Biochemist: A glutamate sits on a loop of this target, a thioredoxin-like protein from Bacillales, beside the helices that form most of the site. A nanobody faces it.

The target sequence: MEKLESVAQFARLLEENRRFFLLKHSLTCPISQAAFEEYESFANDYGEIDYYYLAVQEARPLSDHIAETFHVKHESPQAILFNQENVAWHASHWKITAETLAKAVESEI

The starting nanobody: DVQLQASGGGSVQAGGSLRLSCVASQNITGFYLLGWYRQVPGSQRERVALIHADVLLYAGSVEGRFTISRDNAKNSIYLQMNNLKPEDSAVYYCRAKDRNDYWGQGTQVTVSS

Co-folded model of the target and the binder:
Amino acid sequence: MEKLESVAQFARLLEENRRFFLLKHSLTCPISQAAFEEYESFANDYGEIDYYYLAVQEARPLSDHIAETFHVKHESPQAILFNQENVAWHASHWKITAETLAKAVESEI
Amino acid sequence: DVQLQASGGGSVQAGGSLRLSCVASQNITGFYLLGWYRQVPGSQRERVALIHADVLLYAGSVEGRFTISRDNAKNSIYLQMNNLKPEDSAVYYCRAKDRNDYWGQGTQVTVSS
């Protein structure tokens, strides 16, 4: 999994990768740590897609940019699937599980 | 429904300049991505220059020679093309994207040796 820190990194990623996950992670939240572990476990089991994350405390401009641009209410933890430069799926908090991530990858909007 | 009208193409000698314009039928401040792409017959459309929020991205083959810009008051996107080369010959398409993806009709650029 690769960490994103800036809008410029995200803009390049979006242009170069057709399909990827992004996790908005809170460094100080136990719920977010549990979601991070689910996400990491799924990434280890399903390598056909790329996985990214941001730490909200470290990348607030990027976190805000994503919410504003794609009209996805900011939450943390929050997993987002990007497909062809659009948000195809998102889930937050306890809804971030290996099962929901697997369903998102199988179901393309 | 958004319409994009591209113009400014033409024939120029290698080393010359052209300025492409793309006028949108509505306000362009609502699009997170504005850009120019190009295509030669038989090839896939390729990215030339984009504006993503405040970030500018260029294809390596045009960096330093082309400049993308916008004028929100005129609902317009521009591509200034300097030091043109024969390999820049293509149909150039403008693009504007939010949740939907809108394309202009294209404008032909032909650069002769």

Structural biologist: That glutamate is the target's E85, with numbering sequential along each chain. All structures here are computed, as is every verdict on binding; nothing is measured. Substitutions are always in the nanobody, and each design is compared with its parent, the best design so far.

Biochemist: What does R95E in CDR3 do?

Structural biologist: It is predicted to be severely damaging. R95 forms a salt bridge with the target's E85, whereas the variant has no reliable pose. Like charges facing each other would plausibly repel.

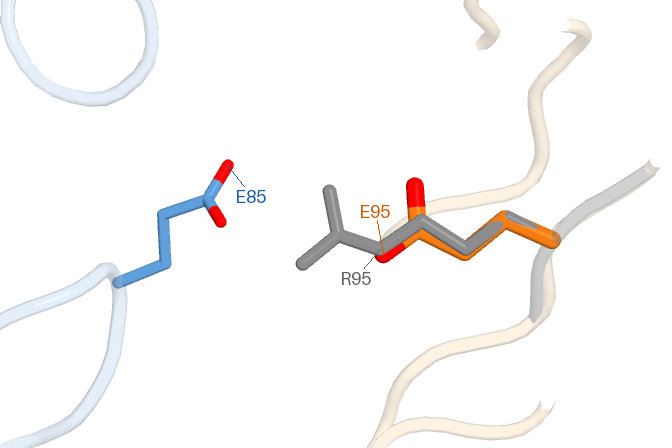
R95E near target E85, overlaid on the earlier pose, with the old side chain gray, the new one orange and target residues blue, as in all close-ups. Each close-up shows one of several predicted models, with close polar atoms joined by dashes; the text follows the consensus of the predictions, so the two can differ.

Biochemist: And V55S, in CDR2?

Structural biologist: This is predicted to impair binding greatly. V55 rests against the target's helical V7, A8 and A11; with serine, the nanobody cannot be placed confidently. A small polar group probably suits that nonpolar patch poorly.

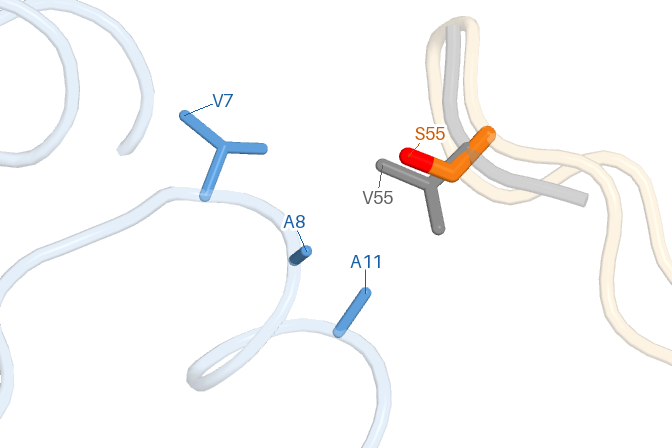
V55S overlaid on the earlier pose, with target V7, A8 and A11.

Biochemist: What about G30R in CDR1?

Structural biologist: It is predicted to be advantageous, and this design becomes the parent. Neither glycine nor arginine touches the target consistently, so the contacts leave the gain unexplained.

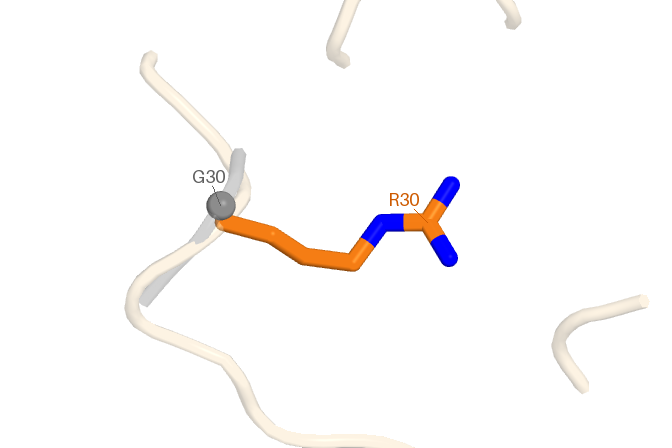
G30R, with no target residue close enough to draw.

Biochemist: How do Y32L and L33I fare together in CDR1?

Structural biologist: The pair is predicted to be very damaging. Y32 lies against the target's L14, T69 and F70 and hydrogen-bonds to the E85 backbone, while L33 only grazes E85. The variant's pose is uncertain. Leucine lacks tyrosine's ring and hydroxyl, but this design cannot separate the two substitutions.

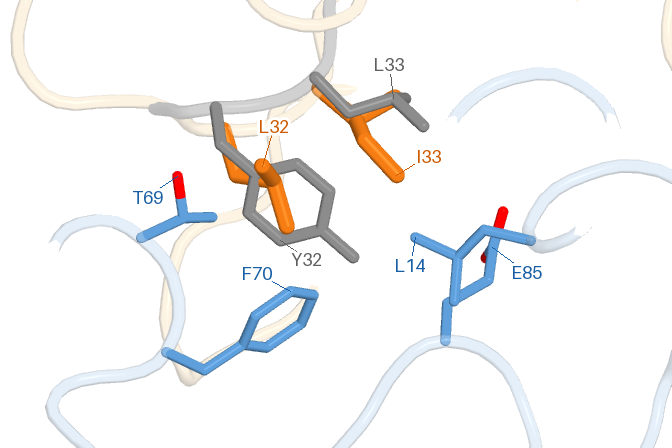
Y32L and L33I with target L14, T69, F70 and E85.

Biochemist: What happens with R95Y?

Structural biologist: Binding is predicted to be heavily impaired. The arginine's salt bridge to target E85 is no longer possible, and no dependable pose emerges. Tyrosine is neutral, which suggests that avoiding repulsion is not enough.

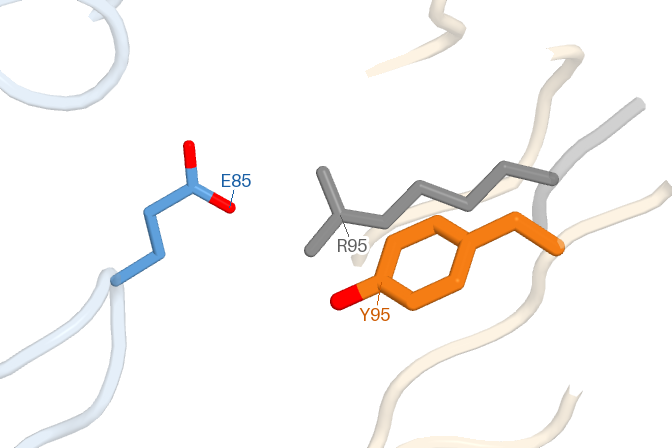
R95Y beside target E85.

Biochemist: Take L50T in CDR2 with R99P in CDR3.

Structural biologist: Together they are predicted to improve binding greatly, and both enter the parent. L50 simply leans on the target's E15; threonine keeps that contact and adds a hydrogen bond. R99 only brushes target N86, whereas P99 hydrogen-bonds to it through its backbone, and proline may also stiffen the loop.

Elsewhere, the nanobody's Y32 gains a hydrogen bond to N86, L33 meets E15 and H52 settles against H65. Packing is lost between Y32 and target L14, R47 and target E15, and H52 and target F10. Neither substitution can be credited alone.

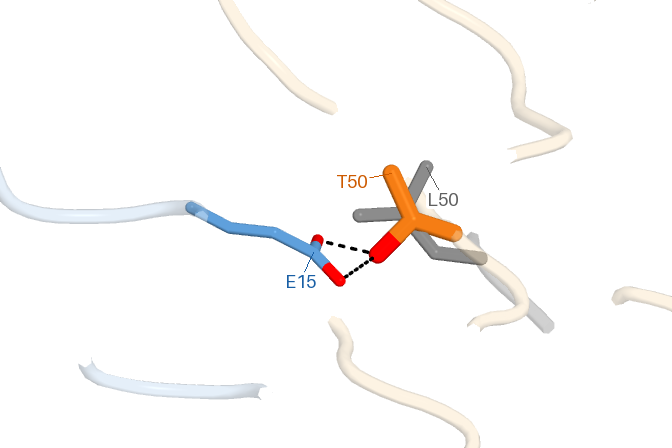
L50T beside target E15.

Biochemist: And Y32E with L33F?

Structural biologist: That design is predicted to be strongly damaging. In the parent, Y32 touches the target's T69 and F70 and bonds to E85 and N86, while L33 lies between E15 and E85. The variant finds no convincing placement. An added negative charge near those glutamates, a bulky ring, or both could be responsible.

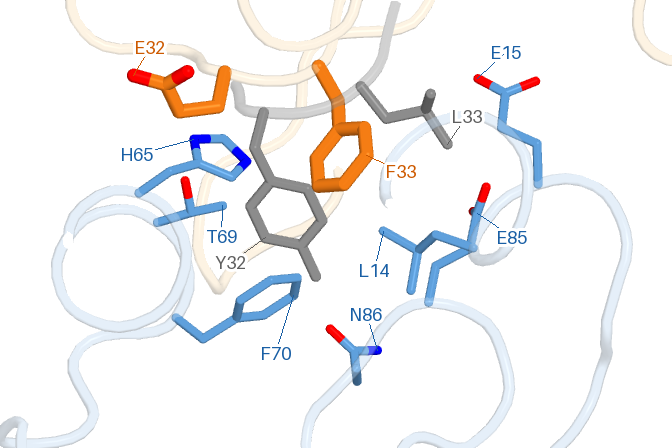
Y32E and L33F with target L14, E15, H65, T69, F70, E85 and N86.

Biochemist: What does V55S do in the current parent?

Structural biologist: It is predicted to impair binding, though less drastically than before. Serine only skims the target's V7, A8 and A11, where valine fits snugly, again suggesting a need for nonpolar contact.

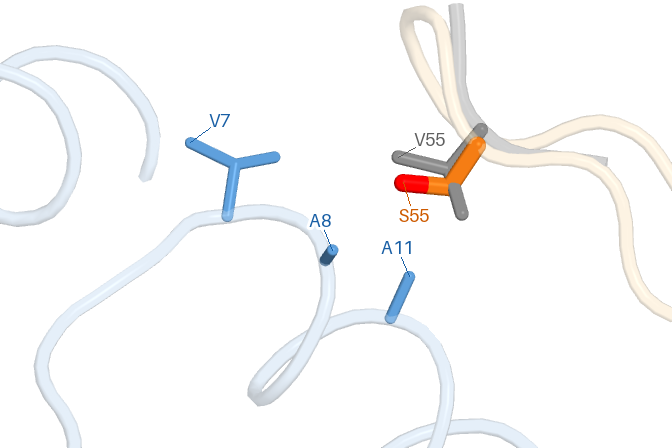
V55S with target V7, A8 and A11.

Biochemist: How about H52Y in CDR2 with K97L in CDR3?

Structural biologist: The combination is predicted to be damaging. Tyrosine keeps histidine's contacts with target A11 and H65, hydrogen bond included, and reaches F10 and L14 too. Leucine still touches target E85 but lacks lysine's charge and its hydrogen bond to N86. The nanobody's V55 also leaves V7. The extra packing apparently does not cover the losses.

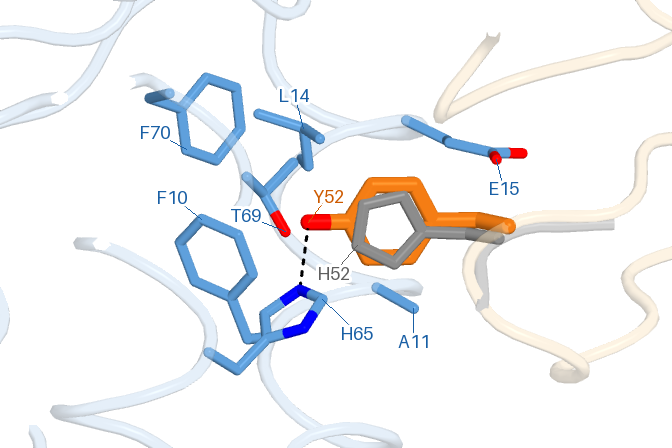
H52Y with target F10, A11, L14, E15, H65, T69 and F70.

Biochemist: And L57F in CDR2 with D98A in CDR3?

Structural biologist: They are predicted to impair binding severely. L57 sits on the target's A11, R12 and E15, and D98 has only a glancing contact with N86. The variant cannot be positioned reliably, so crowding by the ring and an altered CDR3 shape both remain possible causes.

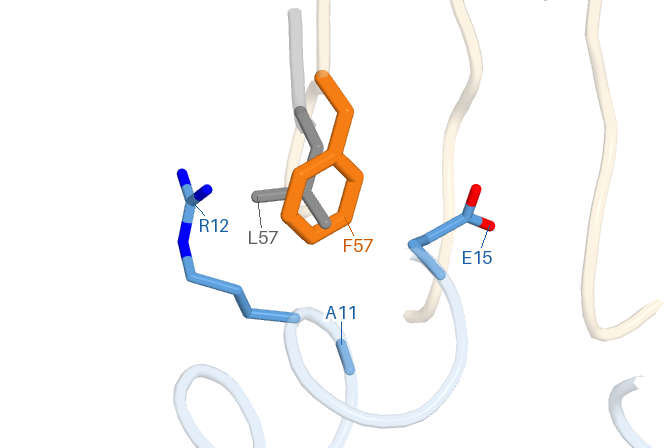
L57F with target A11, R12 and E15.

Biochemist: What about L33I by itself?

Structural biologist: It is predicted to improve binding and joins the parent. Isoleucine touches the target's E15 and E85 just as leucine does, so the contacts don't account for the gain; its shape may simply fit better. This points to Y32L as the problem in the earlier pair, although that parent differed.

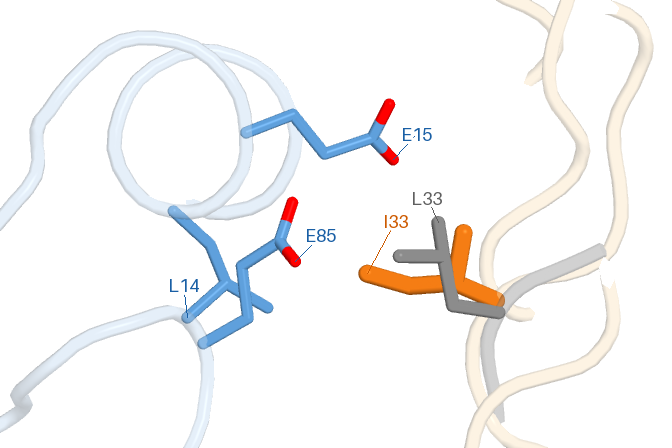
L33I with target L14, E15 and E85.

Biochemist: What follows from V55F with L57Y?

Structural biologist: The prediction is that they are highly damaging. Valine covers the target's V7, A8 and A11, but phenylalanine holds only A8. Leucine rests on target A11 and R12, while tyrosine merely grazes R12 and E16. One or both rings seem too large to sit close to this helix.

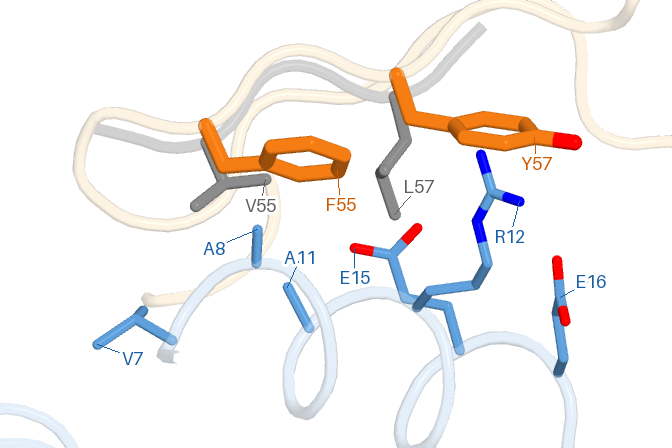
V55F and L57Y with target V7, A8, A11, R12, E15 and E16.

Biochemist: Do H52Y and K97L behave differently with I33 present?

Structural biologist: They are again predicted to impair binding. Tyrosine keeps the bond to target H65 and extends from A11 to V7, F10 and L14, while leucine retains only the E85 contact. The nanobody's L57 gains packing on target E15, and P99 on N86, but the hydrogen bonds from K97, Y32 and P99 to N86 all disappear. Those losses may outweigh the added contact.

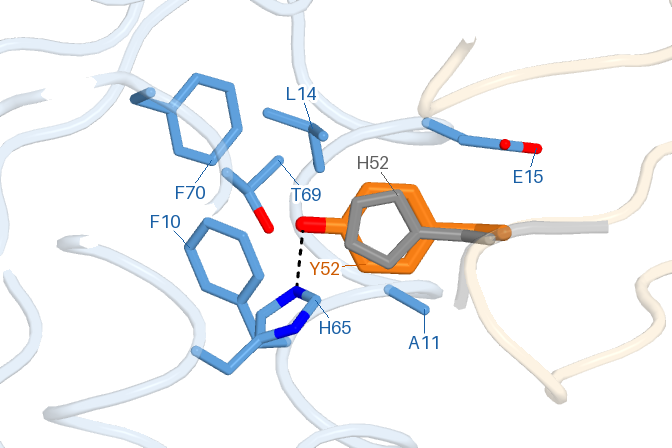
H52Y with target F10, A11, L14, E15, H65, T69 and F70.

Biochemist: And K97S alone?

Structural biologist: It is predicted to be very damaging. Lysine lies along the target's E85 and bonds to N86; serine makes no lasting contact. The nanobody's Y32 also loses its N86 bond, I33 leaves E15, and H52 stops packing against H65. Lysine's reach and positive charge probably both suit this loop.

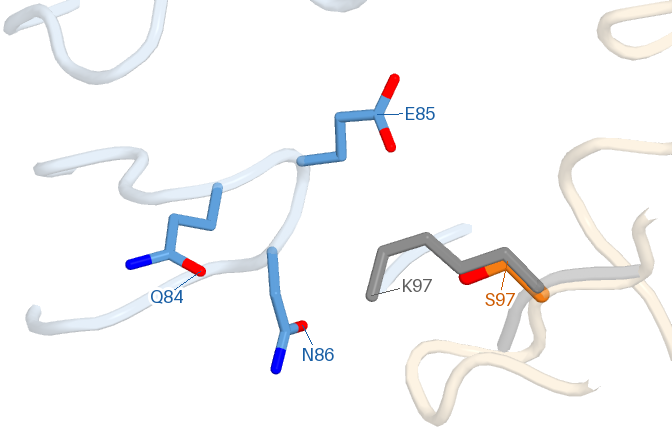
K97S with target Q84, E85 and N86.

Biochemist: What about I33V with A53G in CDR2?

Structural biologist: Binding is predicted to be greatly impaired. Valine loses isoleucine's contact with target E15 and hardly reaches E85, while glycine, like alanine, only brushes target H65. The nanobody's H52 switches its hydrogen bond from H65 to E15, which it now lies against, and Y32 loses its bonds to E85 and N86. A shorter side chain or a looser CDR2 could cause that shift.

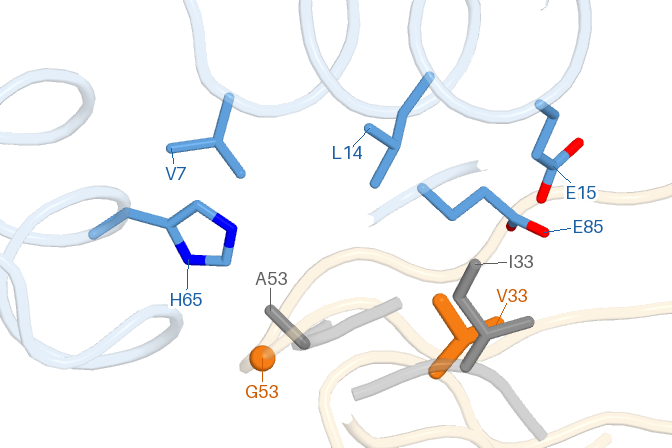
I33V and A53G with target V7, L14, E15, H65 and E85.

Biochemist: How does R95P fare?

Structural biologist: It is predicted to be severely damaging. Proline has no stable target contact in place of the E85 salt bridge, and the nanobody's K97 loses its bond to N86, although L57 gains contact with E15. Acidic, aromatic and cyclic replacements all lack arginine's positive charge, the likely common cause.

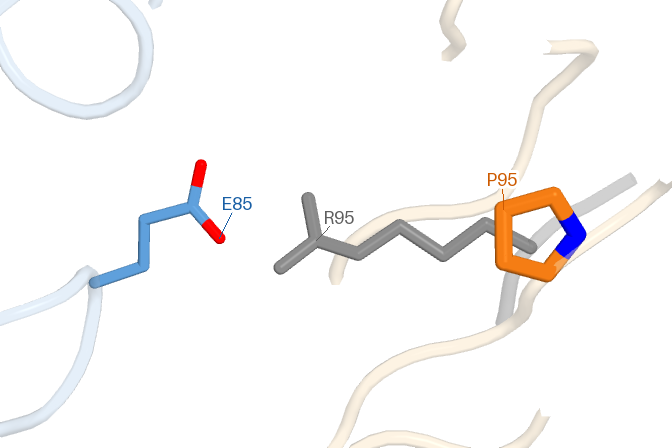
R95P beside target E85.

Biochemist: And I33T?

Structural biologist: This substitution is predicted to impair binding sharply. Threonine is branched like isoleucine but shorter and polar, and it scarcely reaches the target's E15 and E85. The position appears to need enough nonpolar bulk to span them.

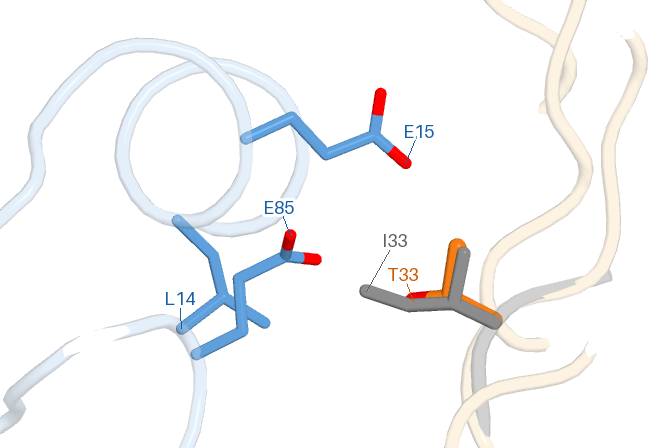
I33T with target L14, E15 and E85.

Biochemist: What does Y32K do?

Structural biologist: It is predicted to be strongly damaging. Lysine keeps only target T69, giving up tyrosine's F70 contact and its bonds to E85 and N86. The nanobody's I33 moves from E15 and E85 to T69, and H52 trades its H65 bond for bonding and packing with E15. Positive charge seemingly cannot replace the ring and hydroxyl.

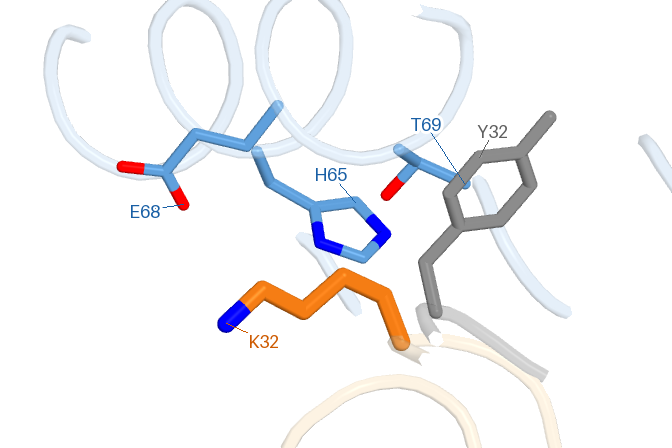
Y32K with target H65, E68 and T69, the old binder overlaid on the new pose.

Biochemist: And Y32P with H52Y?

Structural biologist: The pair is predicted to impair binding heavily. Proline likewise touches only target T69. Y52 keeps histidine's A11 and H65 interactions and adds target V7, F10 and L14, while the nanobody's L57 gains E15 and I33 loses it. The missing Y32 interactions are a plausible cause, but H52Y is never seen alone.

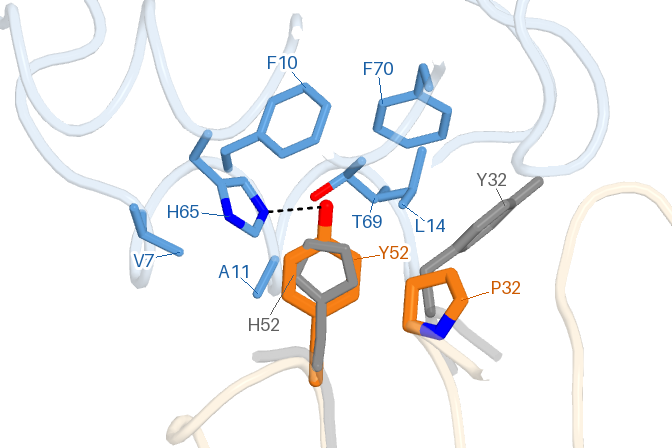
H52Y and Y32P with target V7, F10, A11, L14, H65, T69 and F70.

Biochemist: Which design is best overall?

Structural biologist: The one carrying G30R, L33I, L50T and R99P. It is predicted to bind far better than the start, with a confidently modelled interface.

Its sequence: DVQLQASGGGSVQAGGSLRLSCVASQNITRFYILGWYRQVPGSQRERVATIHADVLLYAGSVEGRFTISRDNAKNSIYLQMNNLKPEDSAVYYCRAKDPNDYWGQGTQVTVSS

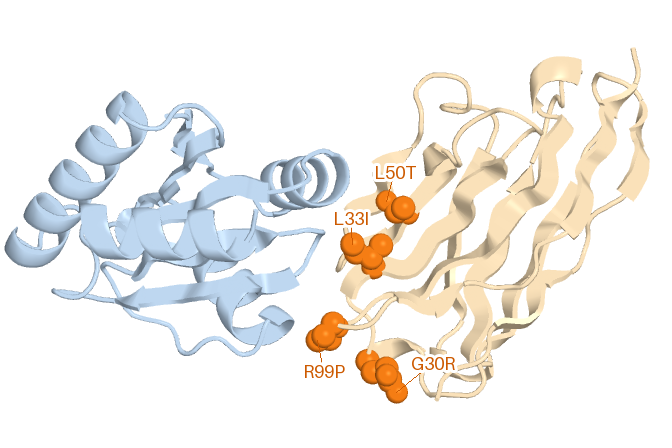
The whole final complex, target pale blue and nanobody pale orange, with side chains that differ from the start as orange spheres.

Biochemist: So what does this target want from a binder?

Structural biologist: At the target's E85 and N86, the predictions favor long, positive side chains, R95 and K97, together with Y32, which bonds to that loop while resting on T69 and F70. Isoleucine at 33 suits the space between the target's E15 and E85.

Along the target helix from V7 to R12, they favor compact nonpolar residues, V55 and L57, with H52 nearby bonding to target H65. T50 bonds to target E15 and P99 to N86, though they are favored only as a pair. Framework R47 forms salt bridges with target E15 and E16 despite the like-charged R12 nearby, but is never varied. R30 is favored without an evident contact.

The predictions argue against removing the positive charge at 95 or 97, replacing Y32, putting a small polar residue at 33 or 55, and placing aromatic rings at both 55 and 57.